The binder covers a mostly helical surface of SarZ, an HTH-type transcriptional regulator from Bacilli. A long helix near the target's N-terminus presents a stripe of aliphatic side chains edged by polar ones. That stripe runs into an aromatic patch, shared with a tryptophan near the C-terminus of the sequence shown. The binder is a helical minibinder of 94 residues. All structures and binding effects here are computed, and none has been measured.

Target sequence: MVKPITLNEQLCFAIYKAQKQYNHFYSQALAPFKLTYPQYITLLSLYEHGTMSVKQVGQTLELDSGTLTPLMKRLEKDGWISRKRSTEDERRVDVSLTQKALDARDQILNMLDLAWS

Starting binder: SKQAIKVLEAFIEVLEKLKPYIKSGKKEIIQKIIALLKDAMSEFLSPRKKKEKFEKLVEEIEELFEELKKENDADKAIELMEKIIEKLKKIKNN

Predicted starting complex, target first:
Amino acid sequence: MVKPITLNEQLCFAIYKAQKQYNHFYSQALAPFKLTYPQYITLLSLYEHGTMSVKQVGQTLELDSGTLTPLMKRLEKDGWISRKRSTEDERRVDVSLTQKALDARDQILNMLDLAWS
Amino acid sequence: SKQAIKVLEAFIEVLEKLKPYIKSGKKEIIQKIIALLKDAMSEFLSPRKKKEKFEKLVEEIEELFEELKKENDADKAIELMEKIIEKLKKIKNN
């Protein structure tokens, strides 16, 4: 790797390194749950707000449909969420936490504390 | 933990490299970087904010970031950044 030589290059490299360290920290902290960071923040939102529509999840997390759809499918497949079409509006899909997710709530909410220790 | 310390060191380095860039006249880009750093740090430091030993220190860091986001004077911004760096080092070393 060529050593940075300008002020702008030094700042850009520092930002790159910070993102790498940040991602690594969360990846290791989330590994026991087999969760990615986007999956983790999805669960946090559901713990805070309760049942949300898929649209509300996307808006809250600022995720587009191309990212959101695979994310929801993986969370459901792994048993973290349940998706159910609304009886009031068949175009709306509601996302709820499963019992697995409810049982794991304290562990997930405290996982950063453990990673810091 | 080793990983948490490495994240703190990396945040400190970003702030250190940002200081000489403050006087470059690229204020809009700098403000975007500061806003992103604040958000990432707030999330990352949330466990320490829950601990009585660190609660005030993290709150002071958050307040300094809010002041930094509003600051238009380069020398004052550098002072605020140095204060943030000092407090992050205290978290890193304890």

In the starting design, binder helix 1 follows the long target helix. At one end, the binder's Lys17, Leu18 and Tyr21 gather around target Leu11, and toward the other its Val7 and Phe11 meet target Phe25 and Tyr22. Binder helix 2 adds Glu43, hydrogen-bonded to target Tyr22 and Tyr37, as well as Phe44 and Pro47, two of several residues surrounding target Trp116. Each mutant below carries edits to the binder and is compared with the incumbent, the best design up to that point.

Ala10Gly/Ala40Gln is expected to enhance affinity over the starting design. Binder Ala40 only grazes target Tyr22, whereas Gln40 rests against the ring and hydrogen-bonds to target Gln19. Gly10 gives up the alanine's packing on target Ala18 and Gln21, keeping a faint touch on Ala18. The glutamine's longer reach is a plausible source of the gain, though the edits are not tested apart. Both are carried forward.

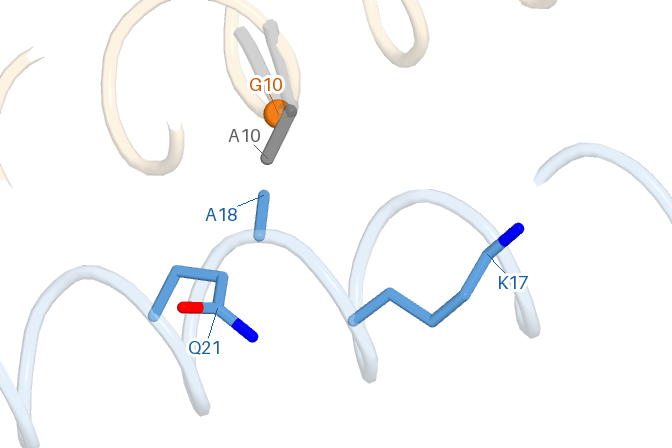
Ala10Gly near target Lys17, Ala18 and Gln21, with the old side chain gray, the new residue orange and the target's residues blue. These views use one predicted model apiece and draw its polar contacts as dashes; some don't hold up in repeat predictions, and the text doesn't count them.

With Ile22Val/Arg48Pro/Lys49Arg, predicted affinity falls sharply. The mutant cannot be placed reliably on the target, so its contacts are unknown. In the incumbent, Arg48 lies against target Trp116, while Ile22 and Lys49 make no lasting contact with the target. These contacts do not explain so large a loss, and the edits are dropped.

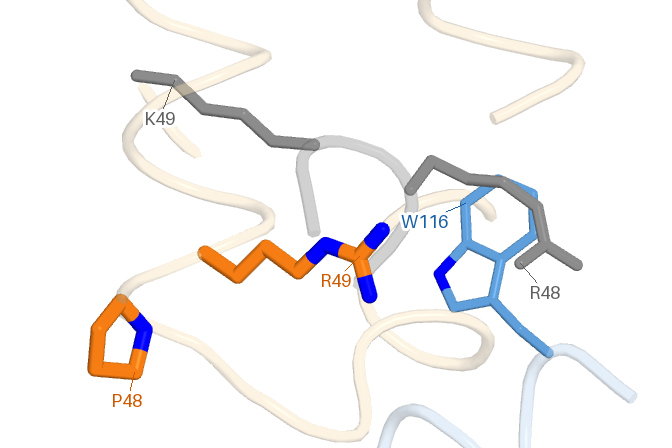
Arg48Pro and Lys49Arg beside target Trp116, with the mutant superimposed on the earlier design's pose.

Phe11Gln/Arg48Pro leaves predicted affinity about level, and the incumbent stays. Binder Phe11 packs against target Tyr22, but Gln11 merely brushes target Ala18, and Pro48 loses the arginine's contact with target Trp116. Binder Glu43 also trades a hydrogen bond to target Tyr22 for one to Tyr40. Both edits appear tolerable, which suggests that Pro48 alone does not account for the previous loss.

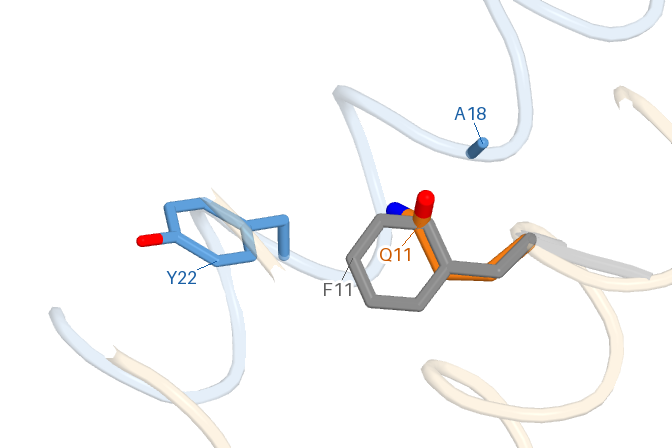
Phe11Gln with target Ala18 and Tyr22.

Predicted affinity rises with Pro47Ile/Arg48Pro/Lys49Arg, which becomes the incumbent. At the end of binder helix 2, Pro47 touches target Leu112, Asp113 and Trp116. Ile47 keeps the leucine and tryptophan and adds target Phe25 and Tyr26, so its branched hydrocarbon seems well suited to bridging these two target helices. Binder Pro48 sits on Trp116 as the arginine does, and Arg49 has no stable partner. Since both loop edits are accepted here, suspicion for the earlier sharp loss shifts toward Ile22Val.

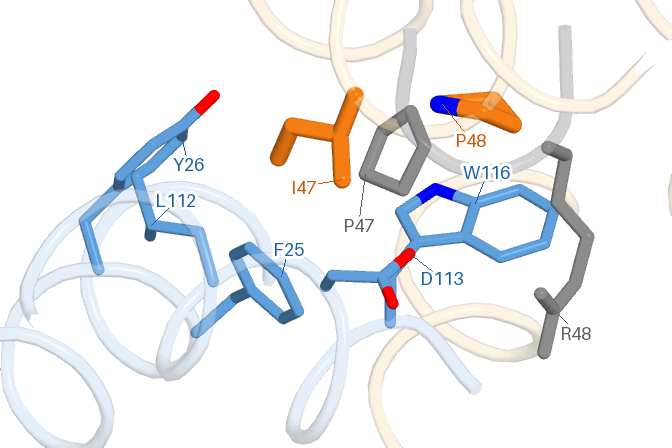
Pro47Ile and Arg48Pro among target Phe25, Tyr26, Leu112, Asp113 and Trp116.

Gln3Leu/Phe11Leu is expected to reduce affinity and is not kept. Binder Leu3 settles against target Gln28, replacing the glutamine's glancing contacts. Leu11, however, loses the phenylalanine's packing on target Tyr22, and binder Ile47 slips off target Tyr26. Thinner coverage of the aromatic patch may contribute, but losing Phe11 is an incomplete explanation, because the mutant containing Gln11 shows little change.

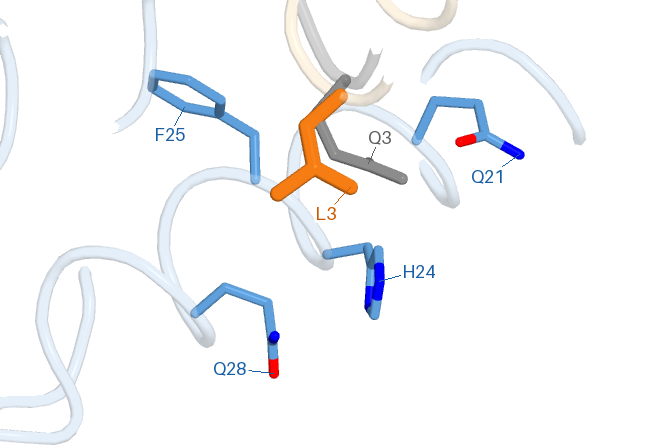
Gln3Leu alongside target Gln21, His24, Phe25 and Gln28.

For Ser1Val/Val7Ala/Lys50Gln, predicted affinity falls, leaving the incumbent in place. Binder Ser1 hydrogen-bonds to the target backbone from Ala115 to Ser117, whereas Val1 simply leans on Ser117. Binder Val7 fits against target Gln21, Tyr22 and Phe25, and the shorter alanine hardly reaches the first two. New contacts, including binder Gln50 on target Trp116, apparently do not make up for the lost bonds and packing.

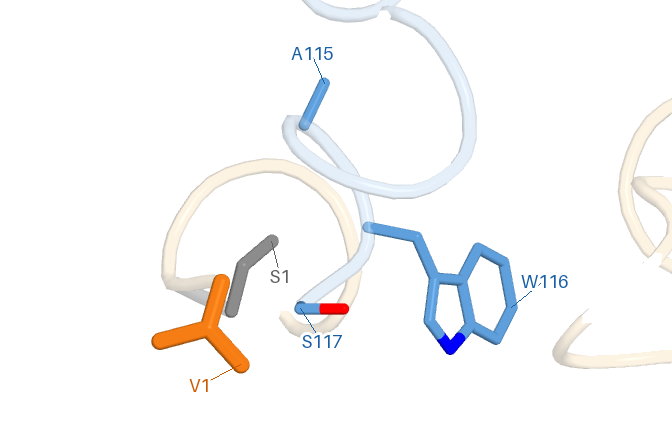
Ser1Val next to target Ala115, Trp116 and Ser117.

Leu18Glu/Leu36Thr/Gln40Val is expected to reduce affinity greatly, and no dependable complex emerges. In the incumbent, Leu18 packs against target Leu11, a greasy setting where a carboxylate would probably be costly to bury. Valine at binder position 40 cannot reproduce the glutamine's hydrogen bond to target Gln19, a residue that binder Leu36 only skims. Any of these edits could contribute, and all are discarded.

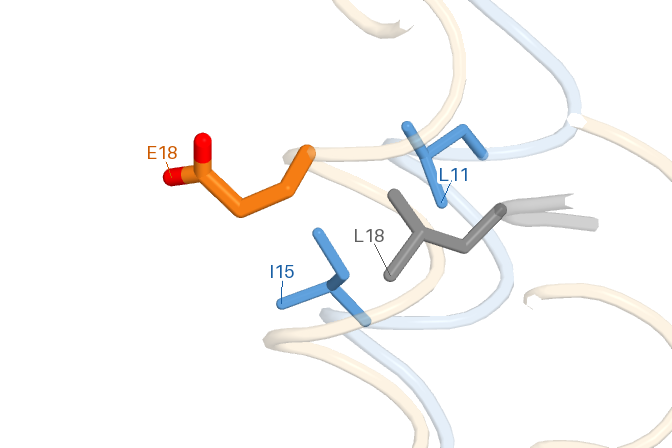
Leu18Glu near target Leu11 and Ile15, with the mutant overlaid on the earlier design's pose.

Tyr21Arg/Lys50Leu brings a steep fall in predicted affinity. Binder Tyr21 lies across target Leu7, Asn8 and Leu11 and hydrogen-bonds to the first two. Arg21 retains the Leu7 packing and a bond to Asn8, but loses Leu11 and the backbone bonds. Binder Leu50 moves onto target Trp116, while binder Pro48 and Ile91 leave it. Both ends of the interface are disturbed, so either edit may be responsible.

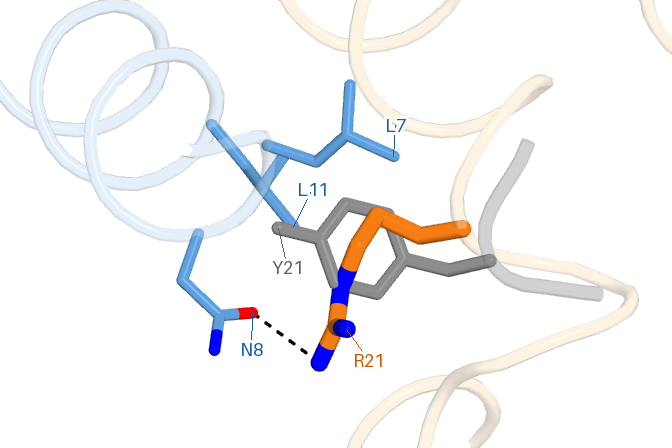
Tyr21Arg with target Leu7, Asn8 and Leu11.

Predicted affinity also falls a long way with Phe44Trp/Ile47Thr, whose placement on the target is uncertain. The incumbent's Phe44 and Ile47 both nestle among target Phe25, Tyr26 and Trp116. Tryptophan may be too bulky for that shared space, and threonine offers less nonpolar surface while bringing a hydroxyl that needs a partner.

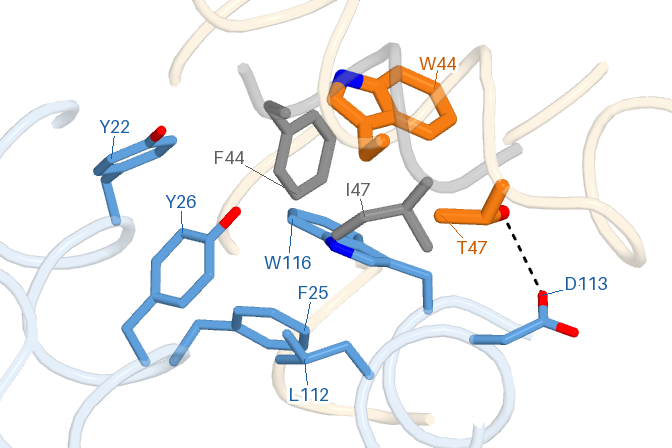
Phe44Trp and Ile47Thr amid target Tyr22, Phe25, Tyr26, Leu112, Asp113 and Trp116.

Glu43Gln/Phe44Met/Pro48Ile is expected to reduce affinity by a wide margin. Only the old contacts can be trusted: binder Glu43 hydrogen-bonds to target Tyr40, Phe44 sits in the aromatic patch, and Pro48 touches target Trp116. A flexible methionine may be a poor substitute for a flat ring among other rings, although the accompanying edits prevent a firm assignment.

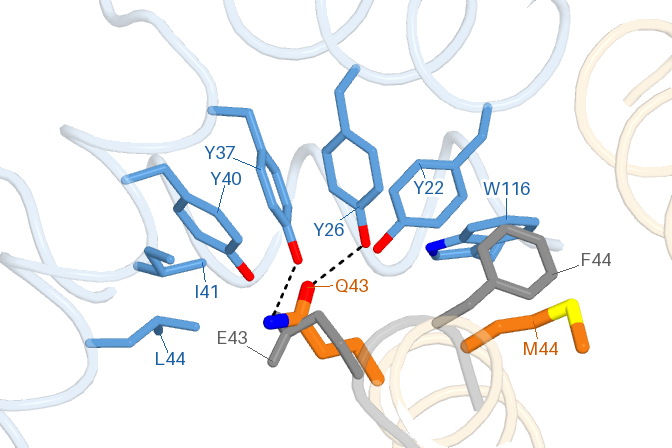
Glu43Gln and Phe44Met with target Tyr22, Tyr26, Tyr37, Tyr40, Ile41, Leu44 and Trp116.

With Tyr21Gln/Ile47Trp/Lys50Ile, predicted affinity falls far below the incumbent's. Binder Gln21 still hydrogen-bonds to target Leu7 and Asn8 but, like arginine, misses Leu11. Binder Trp47 gains target Tyr40, Leu109 and Asp113 at the expense of Phe25 and Tyr26. Ile50 takes up contact with target Trp116 as binder Pro48 and Phe54 lose it. Touching more of the target seems to be no substitute for covering these particular hydrophobic residues.

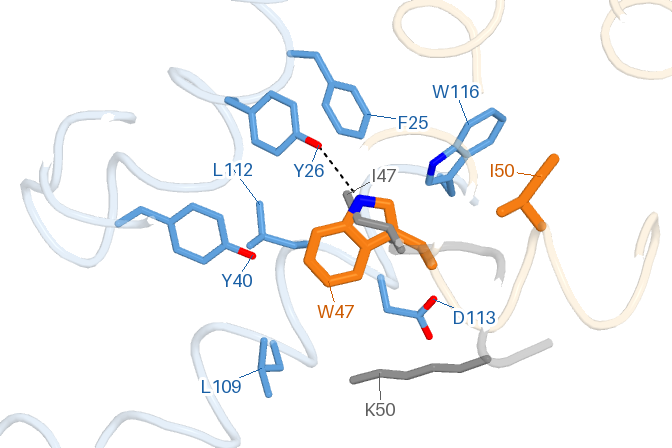
Ile47Trp and Lys50Ile among target Phe25, Tyr26, Tyr40, Leu109, Leu112, Asp113 and Trp116.

Lys26Arg/Ile47Val/Pro48Asp is expected to reduce affinity substantially. Binder Val47, one carbon smaller than isoleucine, holds target Leu112 and Trp116 but no longer reaches Phe25 or Tyr26. Asp48 stays on Trp116, placing a negative charge against the ring, and binder position 26 grazes target Asn8 with either side chain. The shortened reach and the new charge are both plausible causes.

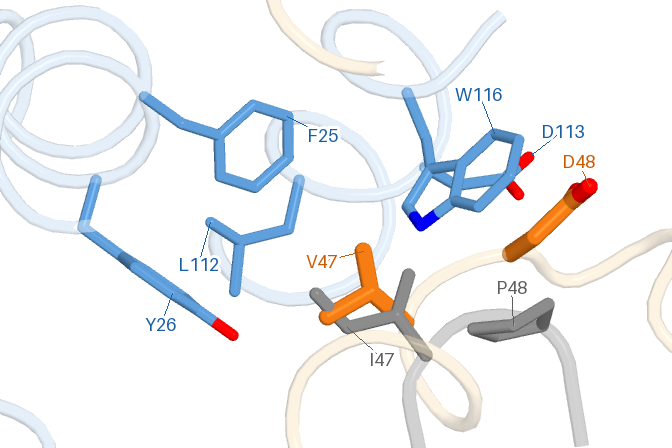
Ile47Val and Pro48Asp beside target Phe25, Tyr26, Leu112, Asp113 and Trp116.

A large fall in predicted affinity follows Lys6Val/Lys17Phe/Lys50Tyr, which yields no reliable binding arrangement. In the incumbent, Lys6 lies along target Gln21, and Lys17 packs against target Gln10 and Leu11 while hydrogen-bonding to Gln10. Phenylalanine could supply the packing but not the bond. Removing three lysines also changes the binder's charge, so the cause remains open.

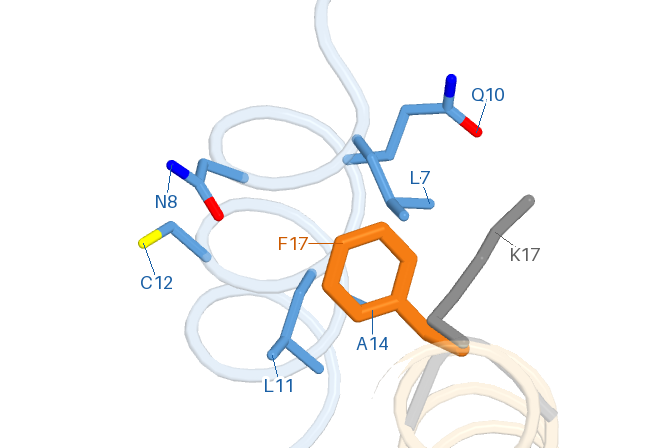
Lys17Phe near target Leu7, Asn8, Gln10, Leu11, Cys12 and Ala14, with the mutant set on the earlier design's pose.

Leu36Tyr/Phe44Tyr/Lys50Tyr is expected to reduce affinity severely, and its new contacts cannot be read with confidence. Binder Leu36 and Lys50 have only marginal contacts, with target Gln19 and Leu109 respectively, whereas Phe44 is surrounded by target aromatics. An added hydroxyl may fit poorly there, in keeping with the losses in the other Phe44 mutants, but the two additional rings could also interfere.

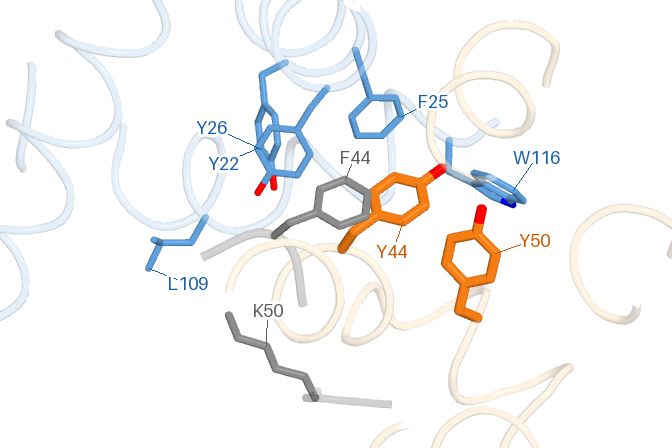
Phe44Tyr and Lys50Tyr with target Tyr22, Phe25, Tyr26, Leu109 and Trp116.

Predicted affinity falls heavily for Val7Leu/Tyr21Asn/Pro48Asp, again without a well-defined complex. Asparagine is probably too short to span target Leu7, Asn8 and Leu11 as binder Tyr21 does. Leucine may crowd the space that binder Val7 fills beside target Tyr22 and Phe25, and Asp48 puts a charge where proline meets target Trp116.

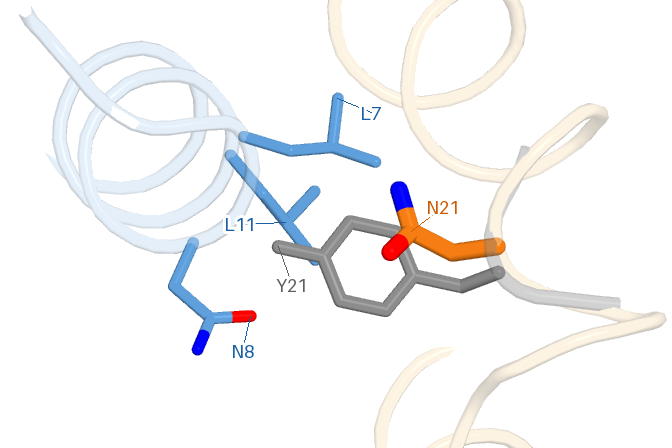
Tyr21Asn beside target Leu7, Asn8 and Leu11, with the mutant aligned to the earlier design's pose.

Leu8Ala/Lys50Tyr is expected to reduce affinity markedly. Binder Ala8 loses only a light touch on target Trp116, and Tyr50 now packs against that ring. Binder Arg49 even gains a salt bridge to target Asp113, though Tyr21 loses its bond to the backbone of target Leu7. The contacts do not account for the size of the loss; Leu8 may help support the binder's own fold.

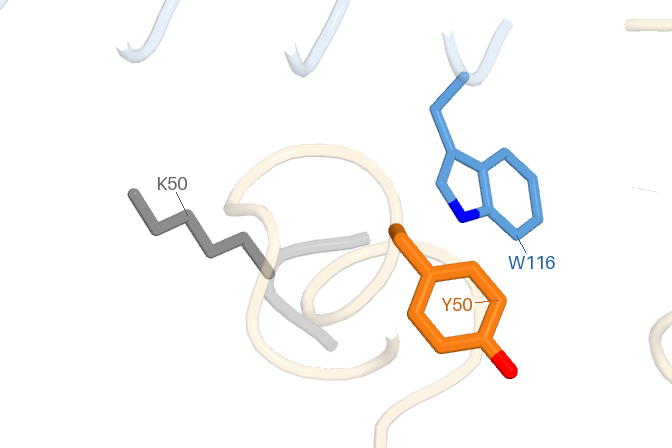
Lys50Tyr next to target Trp116, with the old binder superimposed on the new pose.

Under Lys6Ile/Val7Ile/Ile47Ser, predicted affinity falls steeply, and the mutant has no convincing position on the target. A small, polar serine is unlikely to replace binder Ile47 between target Phe25, Tyr26, Leu112 and Trp116. The other two edits alter side chains that rest on target Gln21 and may add to the cost. The incumbent is unchanged.

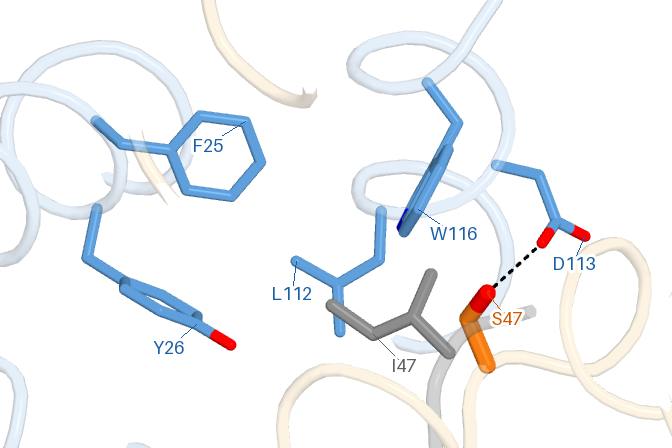
Ile47Ser among target Phe25, Tyr26, Leu112, Asp113 and Trp116.

Ile29Phe/Ile33Val/Glu43Met is expected to enhance affinity, and all three edits in binder helix 2 are kept. Phe29 reaches target Leu11, where Ile29 has no persistent contact, and Val33 preserves the packing on target Ile15. Met43 exchanges the glutamate's hydrogen bond to target Tyr40 for packing on target Ile41 and Leu44. Broader hydrophobic coverage is the likely benefit, with no single edit isolated. Binder Tyr21 loses its bonds to the target backbone but keeps its packing, suggesting that those bonds are dispensable.

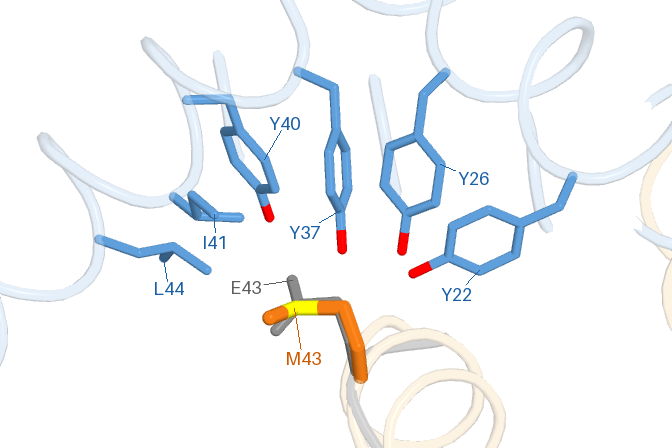
Glu43Met with target Tyr22, Tyr26, Tyr37, Tyr40, Ile41 and Leu44.

This last mutant is the best design overall, carrying Ala10Gly/Ile29Phe/Ile33Val/Ala40Gln/Glu43Met/Pro47Ile/Arg48Pro/Lys49Arg. Its predicted affinity is far above that of the starting design, and its interface is modelled with confidence. In this complex, binder Arg49 also forms a salt bridge with target Asp106 and a hydrogen bond to target Asn110, although it lies near the like charge of target Arg105.

Final binder: SKQAIKVLEGFIEVLEKLKPYIKSGKKEFIQKVIALLKDQMSMFLSIPRKKEKFEKLVEEIEELFEELKKENDADKAIELMEKIIEKLKKIKNN

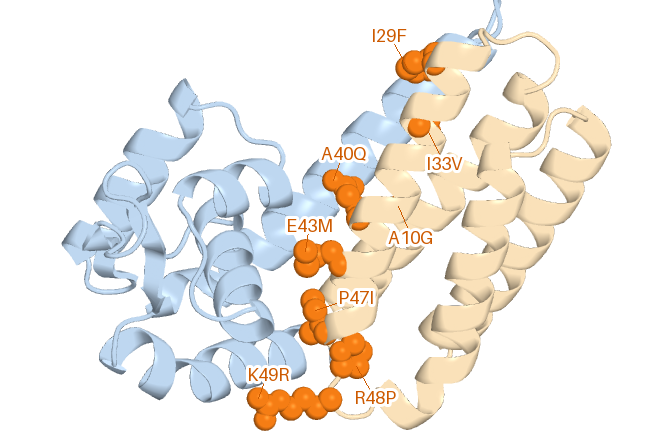
The whole final complex, with the target pale blue, the binder pale orange and side chains that differ from the start as orange spheres.

The predictions favor a binder that covers two hydrophobic regions of SarZ with closely fitted side chains, though every lesson is inferred from edits made in combination. At the patch formed by target Phe25, Tyr26, Leu112 and Trp116, they favor phenylalanine at binder position 44 and isoleucine at 47, with a compact valine at 7 and a hydrogen-bonding serine at 1 nearby. Around target Leu11, they favor aromatic rings at binder positions 21 and 29 and leucine at 18. Between these regions, the preferred design uses a long polar side chain at 40 to reach target Gln19 and a flexible nonpolar one at 43 to reach target Ile41 and Leu44.

The same predictions argue against replacing binder Phe44, putting smaller, polar or much bulkier residues at 47, exchanging Tyr21 for a nonaromatic polar residue, or placing acids at 18 or 48. Every mutant that replaces binder Lys50 also loses predicted affinity, even when the new side chain reaches target Trp116. Added contacts appear most useful when the existing packing on target Leu11 and the aromatic patch stays intact.